The target is riboflavin kinase from an unclassified Candidatus Bathyarchaeota archaeon.

Target sequence: MREELRTNLLVVRGKVFTGSGEGGKFVRLLWFRRQVKEKLNFDPYPGTLNLFLEDEDAQSLMDLYGEGLGFKIKPKDGFCSGRLYRALIADAVHGAVIKPCIPNYPRNILEIIAPVHLRSFINLRDGDVVEVKIWFR

Starting nanobody, numbered sequentially along the chain: DVQLVESGGGLVQAGGSLRLSCAASGFTFNDYLMYWGRQAPGKGREWVSGVPADGPDTAYASSVKGRFTISRDNAKNTLYLQMNNLKPEDTALYYCARWNDGGTLGDYWGQGTQVTVSS

The two are predicted to dock like this:
């Protein structure tokens, strides 16, 4: 067994799927955008790229989510808290994974923010498989 | 306007089967990833299984994999959970939920249906 829990890097793969667009509303919130800029030094495009993960990758993430790593986002306006993790999407775009701190959040979903519209920038469609490198620190 | 109504729960002996249904209304069901969660007495909420709008990709908690099957009927706006080989630890309130990108969960889940598995 590799000592992956001691590494700062996890590589996952997921299939692109379309959400409701509610992620775009969330990312437009000024208190959220300010914290992304302060913690990760980019201005996010107002939307999320959503990936559906296979069980093995989802389990690896769940093991690391529980370690209190990443950057905590302090919520306002009745939203739940969350964490950000630096990520490299498709070896092309630096962005972040956002993980809501909701006890029953679906394990196989990965939500991604980035400074560009990822679908257009790297020509992604629903069903495409995308590799994401995620740093846990 | 969003309404999720679970049914099909009940009392069953260990080893038995149940099929849960979730009738959805007030939104375009076909656009959303749907999932089942559960809450055992005195315990926190637990994710059970999920399915994106366009199936066939399904996902399961390790405790139920191989025993439970999630499915959806987009023409009927209905989510299902087939539960086989039930165990006493499966005893819980089961609820369906609509996943919203951006992390708001509690506003879009039903009242739940009780499943009780006797040993």
């Amino acid at each position: 067994m590799r000592e992956e829990l001691r590494t700062n890097l996890l590589v996952v793969r997921g299939k692109v799927f379309t959400g409701s667009g509610e992620g775009g509303k969330f990312v437009r919130l000024l208190w959220f955008r300010r914290q992304v800029k302060e913690k990760l030094n980019f201005d996010p495009y107002p939307g999320t790229l959503n990936l559906f993960l296979e069980d093995e990758d989802a389990q690896s993430l769940m093991d690391l989510y529980g370690e209190g790593l990443g950057f905590k986002i302090k919520p306002k306006d009745g939203f739940c808290s969350g964490r950000l993790y630096r990520a490299l999407i498709a070896d092309a775009v630096h962005g972040a994974v956002i993980k809501p701190c909701i006890p029953n959040y679906p394990r196989n979903i990965l939500e991604i923010i980035a400074p560009v519209h990822l679908r257009s920038f790297i020509n992604l469609r629903d069903g495409d498989v995308v590799e994401v490198k995620i740093w846990f620190r | 306007d969003v309404q999720l109504v679970e049914s099909g729960g009940g009392l069953v002996q260990a080893g038995g089967s149940l099929r849960l249904s979730c009738a959805a209304s007030g939104f375009t069901f076909n656009d959303y990833l749907m999932y089942w969660g559960r809450q055992a007495p005195g315990k926190g909420r637990e994710w059970v299984s999920g399915v994106p709008a366009d199936g066939p990709d399904t996902a399961y908690a390790s405790s139920v994999k191989g025993r439970f099957t999630i499915s959806r009927d987009n023409a009927k706006n209905t989510l299902y959970l087939q539960m086989n080989n039930l165990k006493p630890e499966d005893t819980a309130l089961y609820y369906c939920a609509r996943w919203n990108d951006g992390g708001t969960l509690g506003d879009y889940w039903g009242q739940g249906t009780q499943v009780t598995v006797s040993s």

All structures and binding outcomes here are computed rather than measured.

Suppose the nanobody carries D101L/L105N. Is it predicted to become a poorer binder? Yes, a much poorer one. In the starting design, Asp101 of CDR3 hydrogen-bonds to the target's backbone from Ser20 through Gly23, and to the Ser20 side chain. A leucine side chain cannot make such bonds, and the mutant has no reliable modelled position. The binder's Leu105 only grazes target Ile102, so losing Asp101 is the likelier cause.

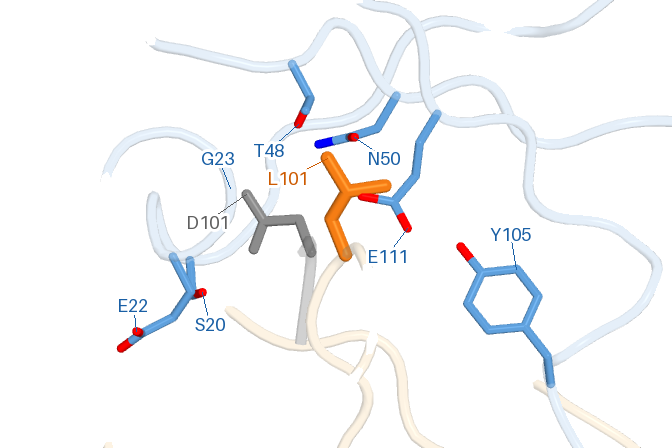
D101L overlaid on the starting pose, with the old side chain gray, the new one orange and target residues, including Ser20, Glu22 and Gly23, blue. Each close-up shows one of several predicted models, with close polar atoms joined by dashes; the text counts only contacts that most of the models share.

Is the P52N/W99L mutant predicted to bind more strongly or more weakly than the incumbent, the best design so far? Far more weakly. The binder's Pro52, in CDR2, rests against target Phe52. Its Trp99, in CDR3, lies among target Phe17, Asn50, Tyr105, Pro106, Ile109 and Glu111, and hydrogen-bonds to Tyr105. The mutant's placement is uncertain, but leucine probably leaves much of the tryptophan's space empty.

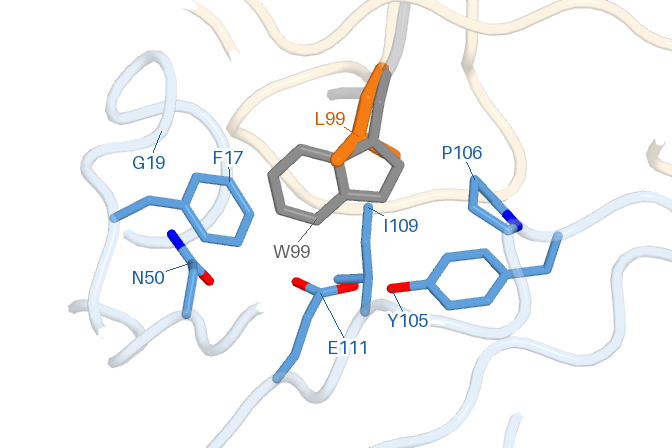
W99L overlaid on the starting pose, with target Phe17, Tyr105, Pro106 and Ile109.

What is the predicted binding outcome of D31Y/D54Y? A reduction. Asp31 in CDR1 just brushes target Thr18, while Asp54 in CDR2 sits near the like charge of target Asp126. Removing that repulsion might seem helpful, yet the mutant cannot be placed with confidence. The contacts do not explain this result.

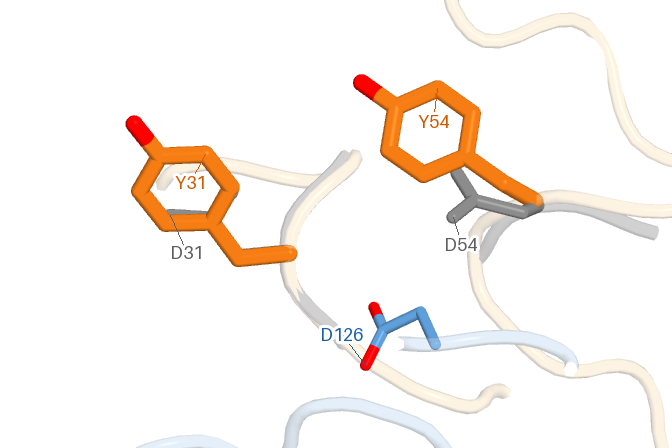
D31Y and D54Y, with target Asp126.

Suppose L33D/L105D is present. Would we expect a poorer binder? Yes, by a wide margin. Leu33 in CDR1 sits against a hydrophobic patch formed by target Phe17, Phe52 and Ile109. No dependable structure emerges for the mutant, but burying a carboxylate there is probably costly. The second new charge, at binder position 105, may add to the loss.

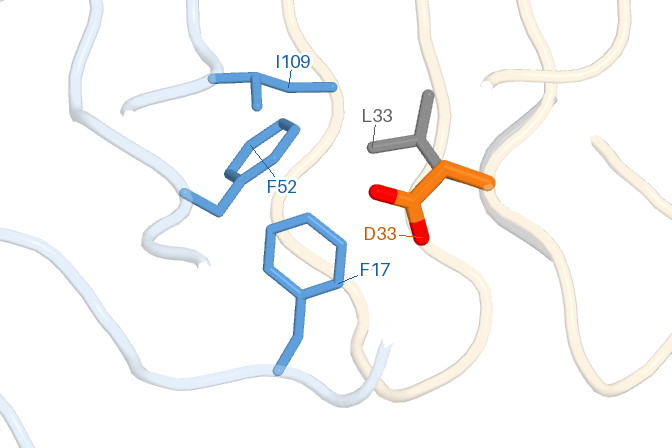
L33D overlaid on the starting pose, with target Phe17, Phe52 and Ile109.

Is D57K/D101S a stronger or weaker predicted binder than the incumbent? Much weaker. Asp57 in CDR2 forms a salt bridge with target Lys15, and lysine would bring a like charge instead. Serine at binder position 101 is shorter than aspartate and uncharged, so it probably holds the target's Ser20 to Gly23 backbone less well. With both swaps present and the new geometry unresolved, their shares cannot be separated.

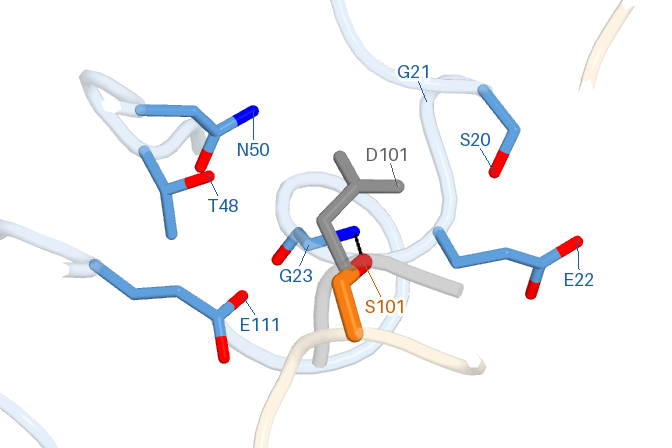
D101S, with target Ser20, Gly21, Glu22 and Gly23.

What does W99F/G102Y do to computed binding? It reduces it. Phenylalanine keeps binder position 99 aromatic, but it is smaller than tryptophan and its ring has no hydrogen-bond donor. Gly102 in CDR3 bonds through its backbone to target Glu111, an arrangement that a bulky tyrosine could disturb. Both explanations are inferences, since the mutant's contacts are uncertain.

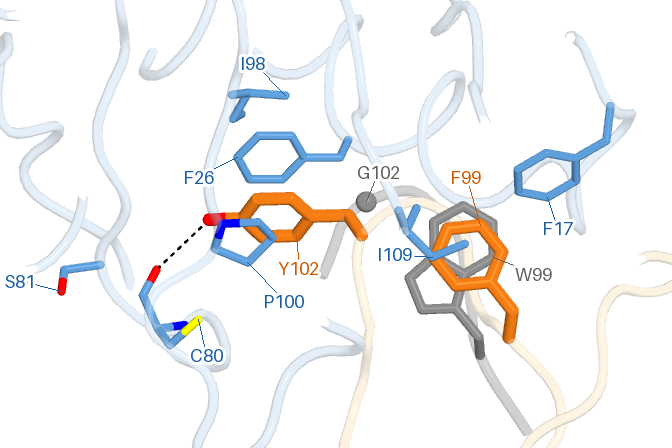
W99F and G102Y, with target Phe17, Phe26, Ile98 and Ile109.

Suppose the binder takes L33Y/W99Y. Does its predicted binding become poorer? Yes, it does. The binder's Leu33 and Trp99 both touch target Phe17 and Ile109, so these swaps reshape adjoining parts of one contact surface. The mutant gives no trustworthy pose. Tyrosine may be too small to replace Trp99, and the pair says little about L33Y alone.

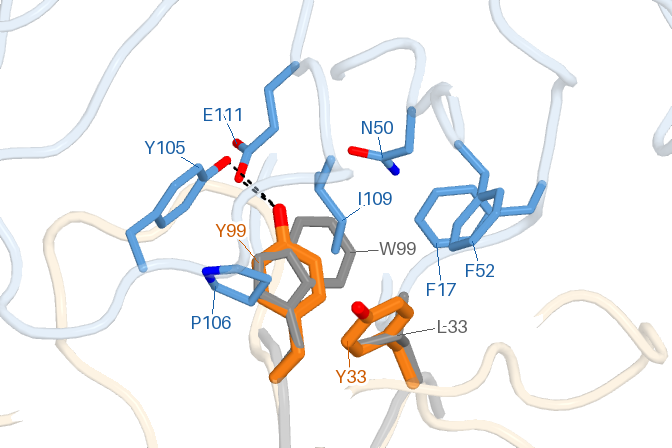
L33Y and W99Y, with target Phe17, Phe52, Pro106 and Ile109.

Is the Y35W mutant expected to be stronger or weaker than the incumbent? Weaker. Tyr35 in CDR1 lies against target Pro106, a common pairing of an aromatic ring with proline. Tryptophan is also aromatic, but its broader ring may not fit beside this target loop. The modelled complex is too uncertain to confirm that.

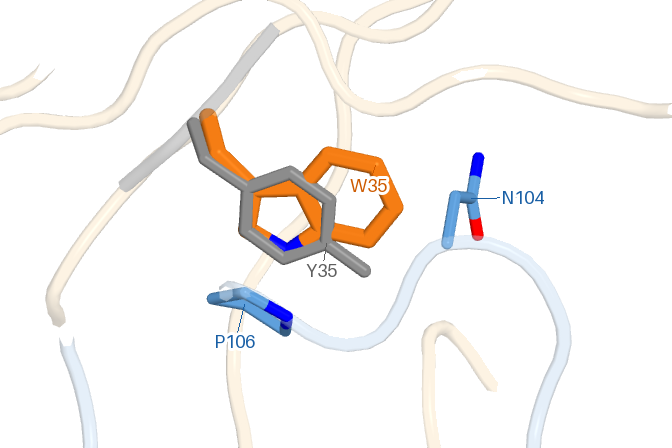
Y35W, with target Asn104 and Pro106.

What is the predicted outcome of L33Y/T104F? An improvement, and this mutant becomes the incumbent. Thr104 in CDR3 only skims target Phe79 and Ile102. Phenylalanine there reaches into a largely hydrophobic pocket lined by target Phe26, Ile73, Phe79, Ser81, Gly82, Ile98 and Pro100, and its backbone hydrogen-bonds to that of target Cys80.

Meanwhile, the binder's new Tyr33 keeps contact with target Phe52 and Ile109, trades Phe17 for Pro106, and hydrogen-bonds to Asn108. Binder Tyr35 also gains a hydrogen bond to target Asn104. Filling the pocket is a plausible source of the gain, although neither swap is tested alone.

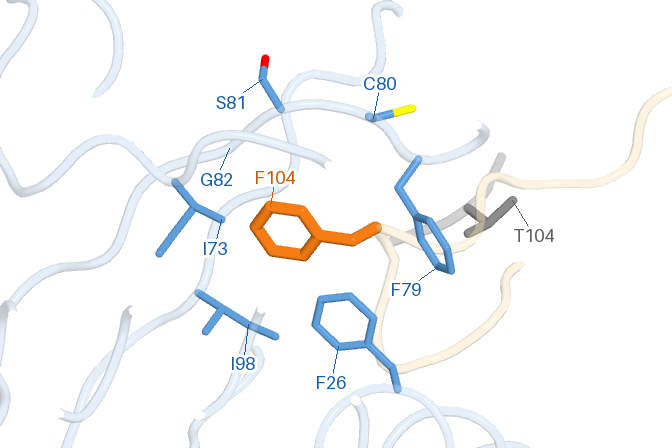
T104F, with the earlier binder overlaid on the mutant's pose, beside target Phe26, Ile73, Phe79 and Ile98.

Suppose L105I is added. Is the result a poorer binder in the model? Yes, a far poorer one. In the incumbent, Leu105 of CDR3 leans on target Phe79. Isoleucine is equally large but branches closer to the backbone, which may distort the loop that carries the binder's Phe104. The mutant has no settled placement, and the old contact alone does not explain so large a loss.

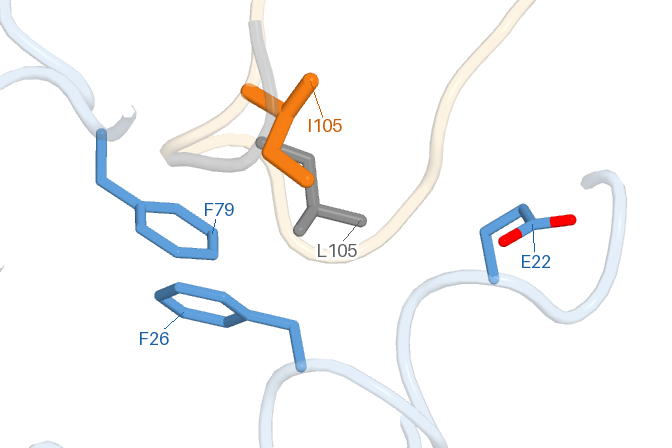
L105I, with target Glu22, Phe26 and Phe79.

Is P52F/G103L predicted to be stronger or weaker than the incumbent? Weaker. Phenylalanine at binder position 52 keeps proline's contact with target Phe52 and adds Phe17. Leu103 in CDR3 presses against target Ile102 and Tyr105, where glycine makes only light contact with the target. However, binder Tyr33 loses its hydrogen bond to target Asn108, so the added bulk may disturb an existing fit.

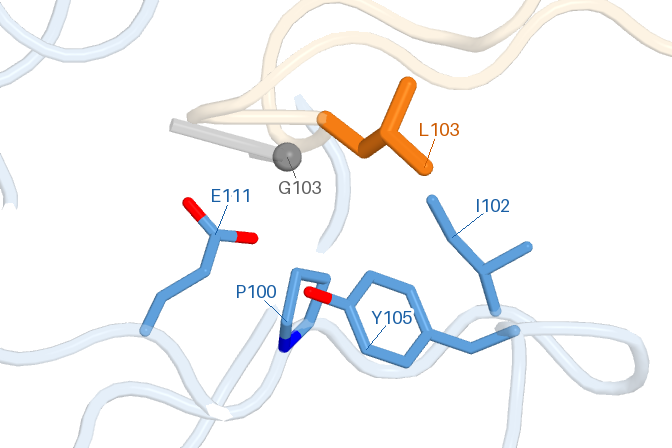
G103L, with target Pro100, Ile102, Tyr105 and Glu111.

How does computed binding respond to D101S/G102S? With a large reduction. These swaps alter both the aspartate that grips target Ser20 to Gly23 and the glycine whose backbone bonds to target Glu111. The new contacts cannot be read reliably. A small polar side chain is probably no substitute for the carboxylate, and the CDR3 turn may also need glycine's flexibility.

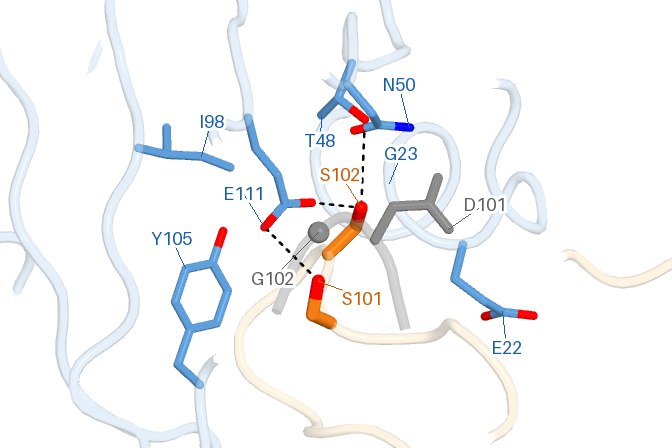
D101S and G102S, with target Glu22, Gly23 and Glu111.

Suppose P52N/D57M is present. Would we expect a poorer binder? No, a better one, and both swaps are carried forward. The binder's Asn52 touches target Phe52 as proline does. Its Met57 gives up the salt bridge to target Lys15 but stays against Lys15 and Phe52, and binder Tyr33 gains contact with target Phe17. Methionine may suit the aromatic ring and the lysine's hydrocarbon stem better than aspartate does. Whichever swap matters more, the salt bridge is dispensable in this setting.

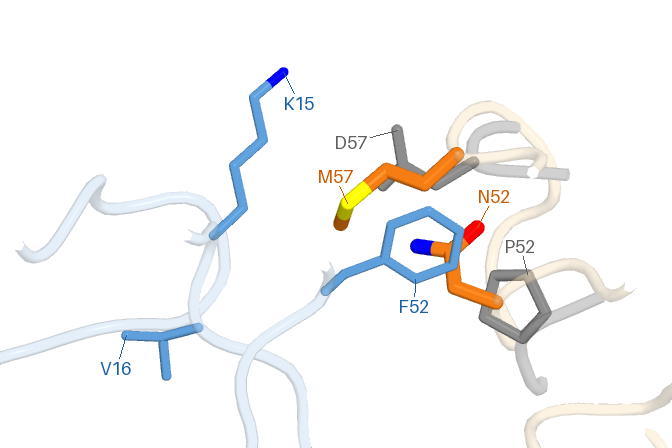
P52N and D57M, with target Lys15, Val16 and Phe52.

Is the D107N mutant a stronger or weaker predicted binder than the incumbent? Stronger, so it takes over. Asp107 in CDR3 has no consistent contact with the target, and asparagine only brushes target Ile102 and Pro106. Removing a charge near these nonpolar residues may help, but such light contacts do not establish a cause.

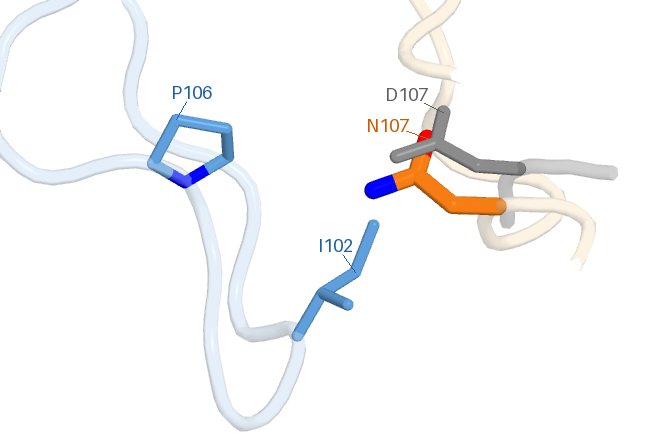
D107N, with target Ile102 and Pro106.

What is the modelled binding outcome of Y33M/D101Y? A steep reduction. Methionine cannot reproduce the hydrogen bond from binder Tyr33 to target Asn108. At binder position 101, tyrosine puts a large neutral ring where a compact carboxylate meets the target's backbone. Either could contribute, and the mutant finds no convincing position on the target.

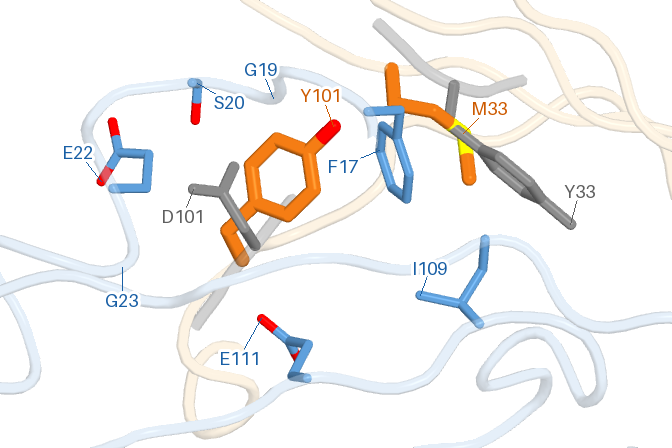
Y33M and D101Y, with target Phe17, Ser20, Gly23 and Ile109.

Suppose the swaps are Y33W/D101H. Is the binder predicted to be poorer? Yes, much poorer. Tryptophan may crowd the space that binder Tyr33 fills among target Phe17, Phe52, Pro106, Asn108 and Ile109. Histidine can form hydrogen bonds but lacks aspartate's negative charge. The pose is again uncertain, though every mutant that replaces the binder's Asp101 fares far worse, whatever swap accompanies it.

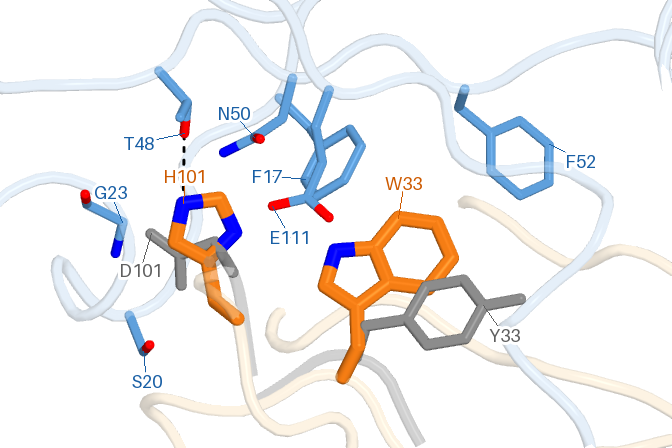
Y33W and D101H, with target Phe17, Ser20, Gly23 and Phe52.

What is the predicted effect of P56S/G106D on binding? An improvement, and both swaps are kept. Neither proline nor serine at position 56 of CDR2 makes lasting contact with the target. In CDR3, Asp106 retains glycine's glancing contacts with target Cys80 and Ile102 and adds an equally faint one with Asn104. These contacts do not account for the gain, which might come from a change in loop shape.

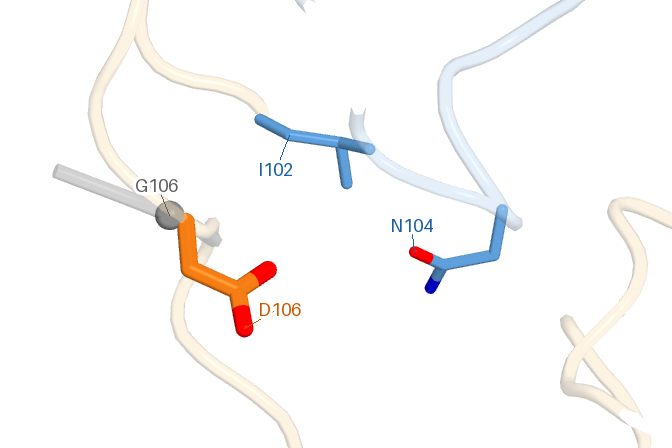
G106D, with target Ile102 and Asn104.

The best design overall carries L33Y/P52N/P56S/D57M/T104F/G106D/D107N. It ranks far above the starting nanobody in predicted binding, and its interface is modelled with confidence.

Final sequence: DVQLVESGGGLVQAGGSLRLSCAASGFTFNDYYMYWGRQAPGKGREWVSGVNADGSMTAYASSVKGRFTISRDNAKNTLYLQMNNLKPEDTALYYCARWNDGGFLDNYWGQGTQVTVSS

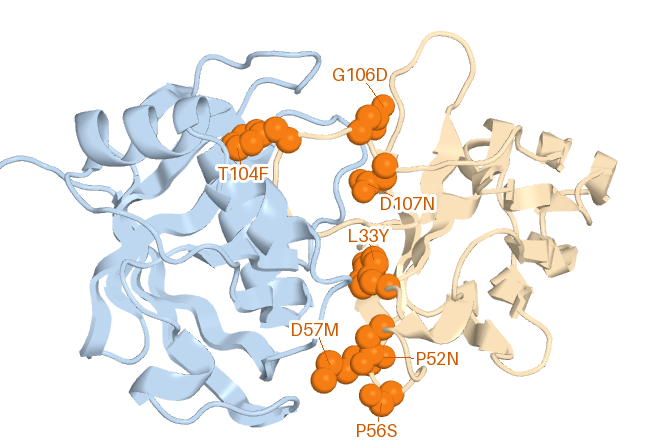
The final complex, with the target pale blue, the binder pale orange and the side chains that differ from the start as orange spheres.

Against this target, the predictions favor a CDR3 that combines large aromatic side chains with a compact acidic one. The binder's Trp99 covers the surface around target Phe17, Tyr105 and Ile109, and its Phe104 fills the pocket around target Phe26, Ile73 and Ile98. Between them, Asp101 holds the target's backbone near Ser20 and Gly23, while Gly102 bonds to target Glu111. Leucine is preferred at binder position 105, against target Phe79.

Outside CDR3, the favored binder has tyrosines at 33 and 35, whose rings meet target Pro106 and which hydrogen-bond to target Asn108 and Asn104, respectively. It pairs Asn52 with Met57 over target Phe52. Framework residues add contacts that no swap tests, including Trp47 against target Pro106 to Asn108 and a salt bridge from Lys65 to target Asp55. At the binder's margins, Asn107 and the Ser56 and Asp106 pair are favored for reasons that remain unclear.

The predictions discourage tryptophan at binder position 35 and isoleucine at 105, each tested alone. On the less direct evidence of paired swaps, they also discourage replacing Asp101, shrinking Trp99, placing a negative charge at 33, and adding bulk at 52, 102 or 103.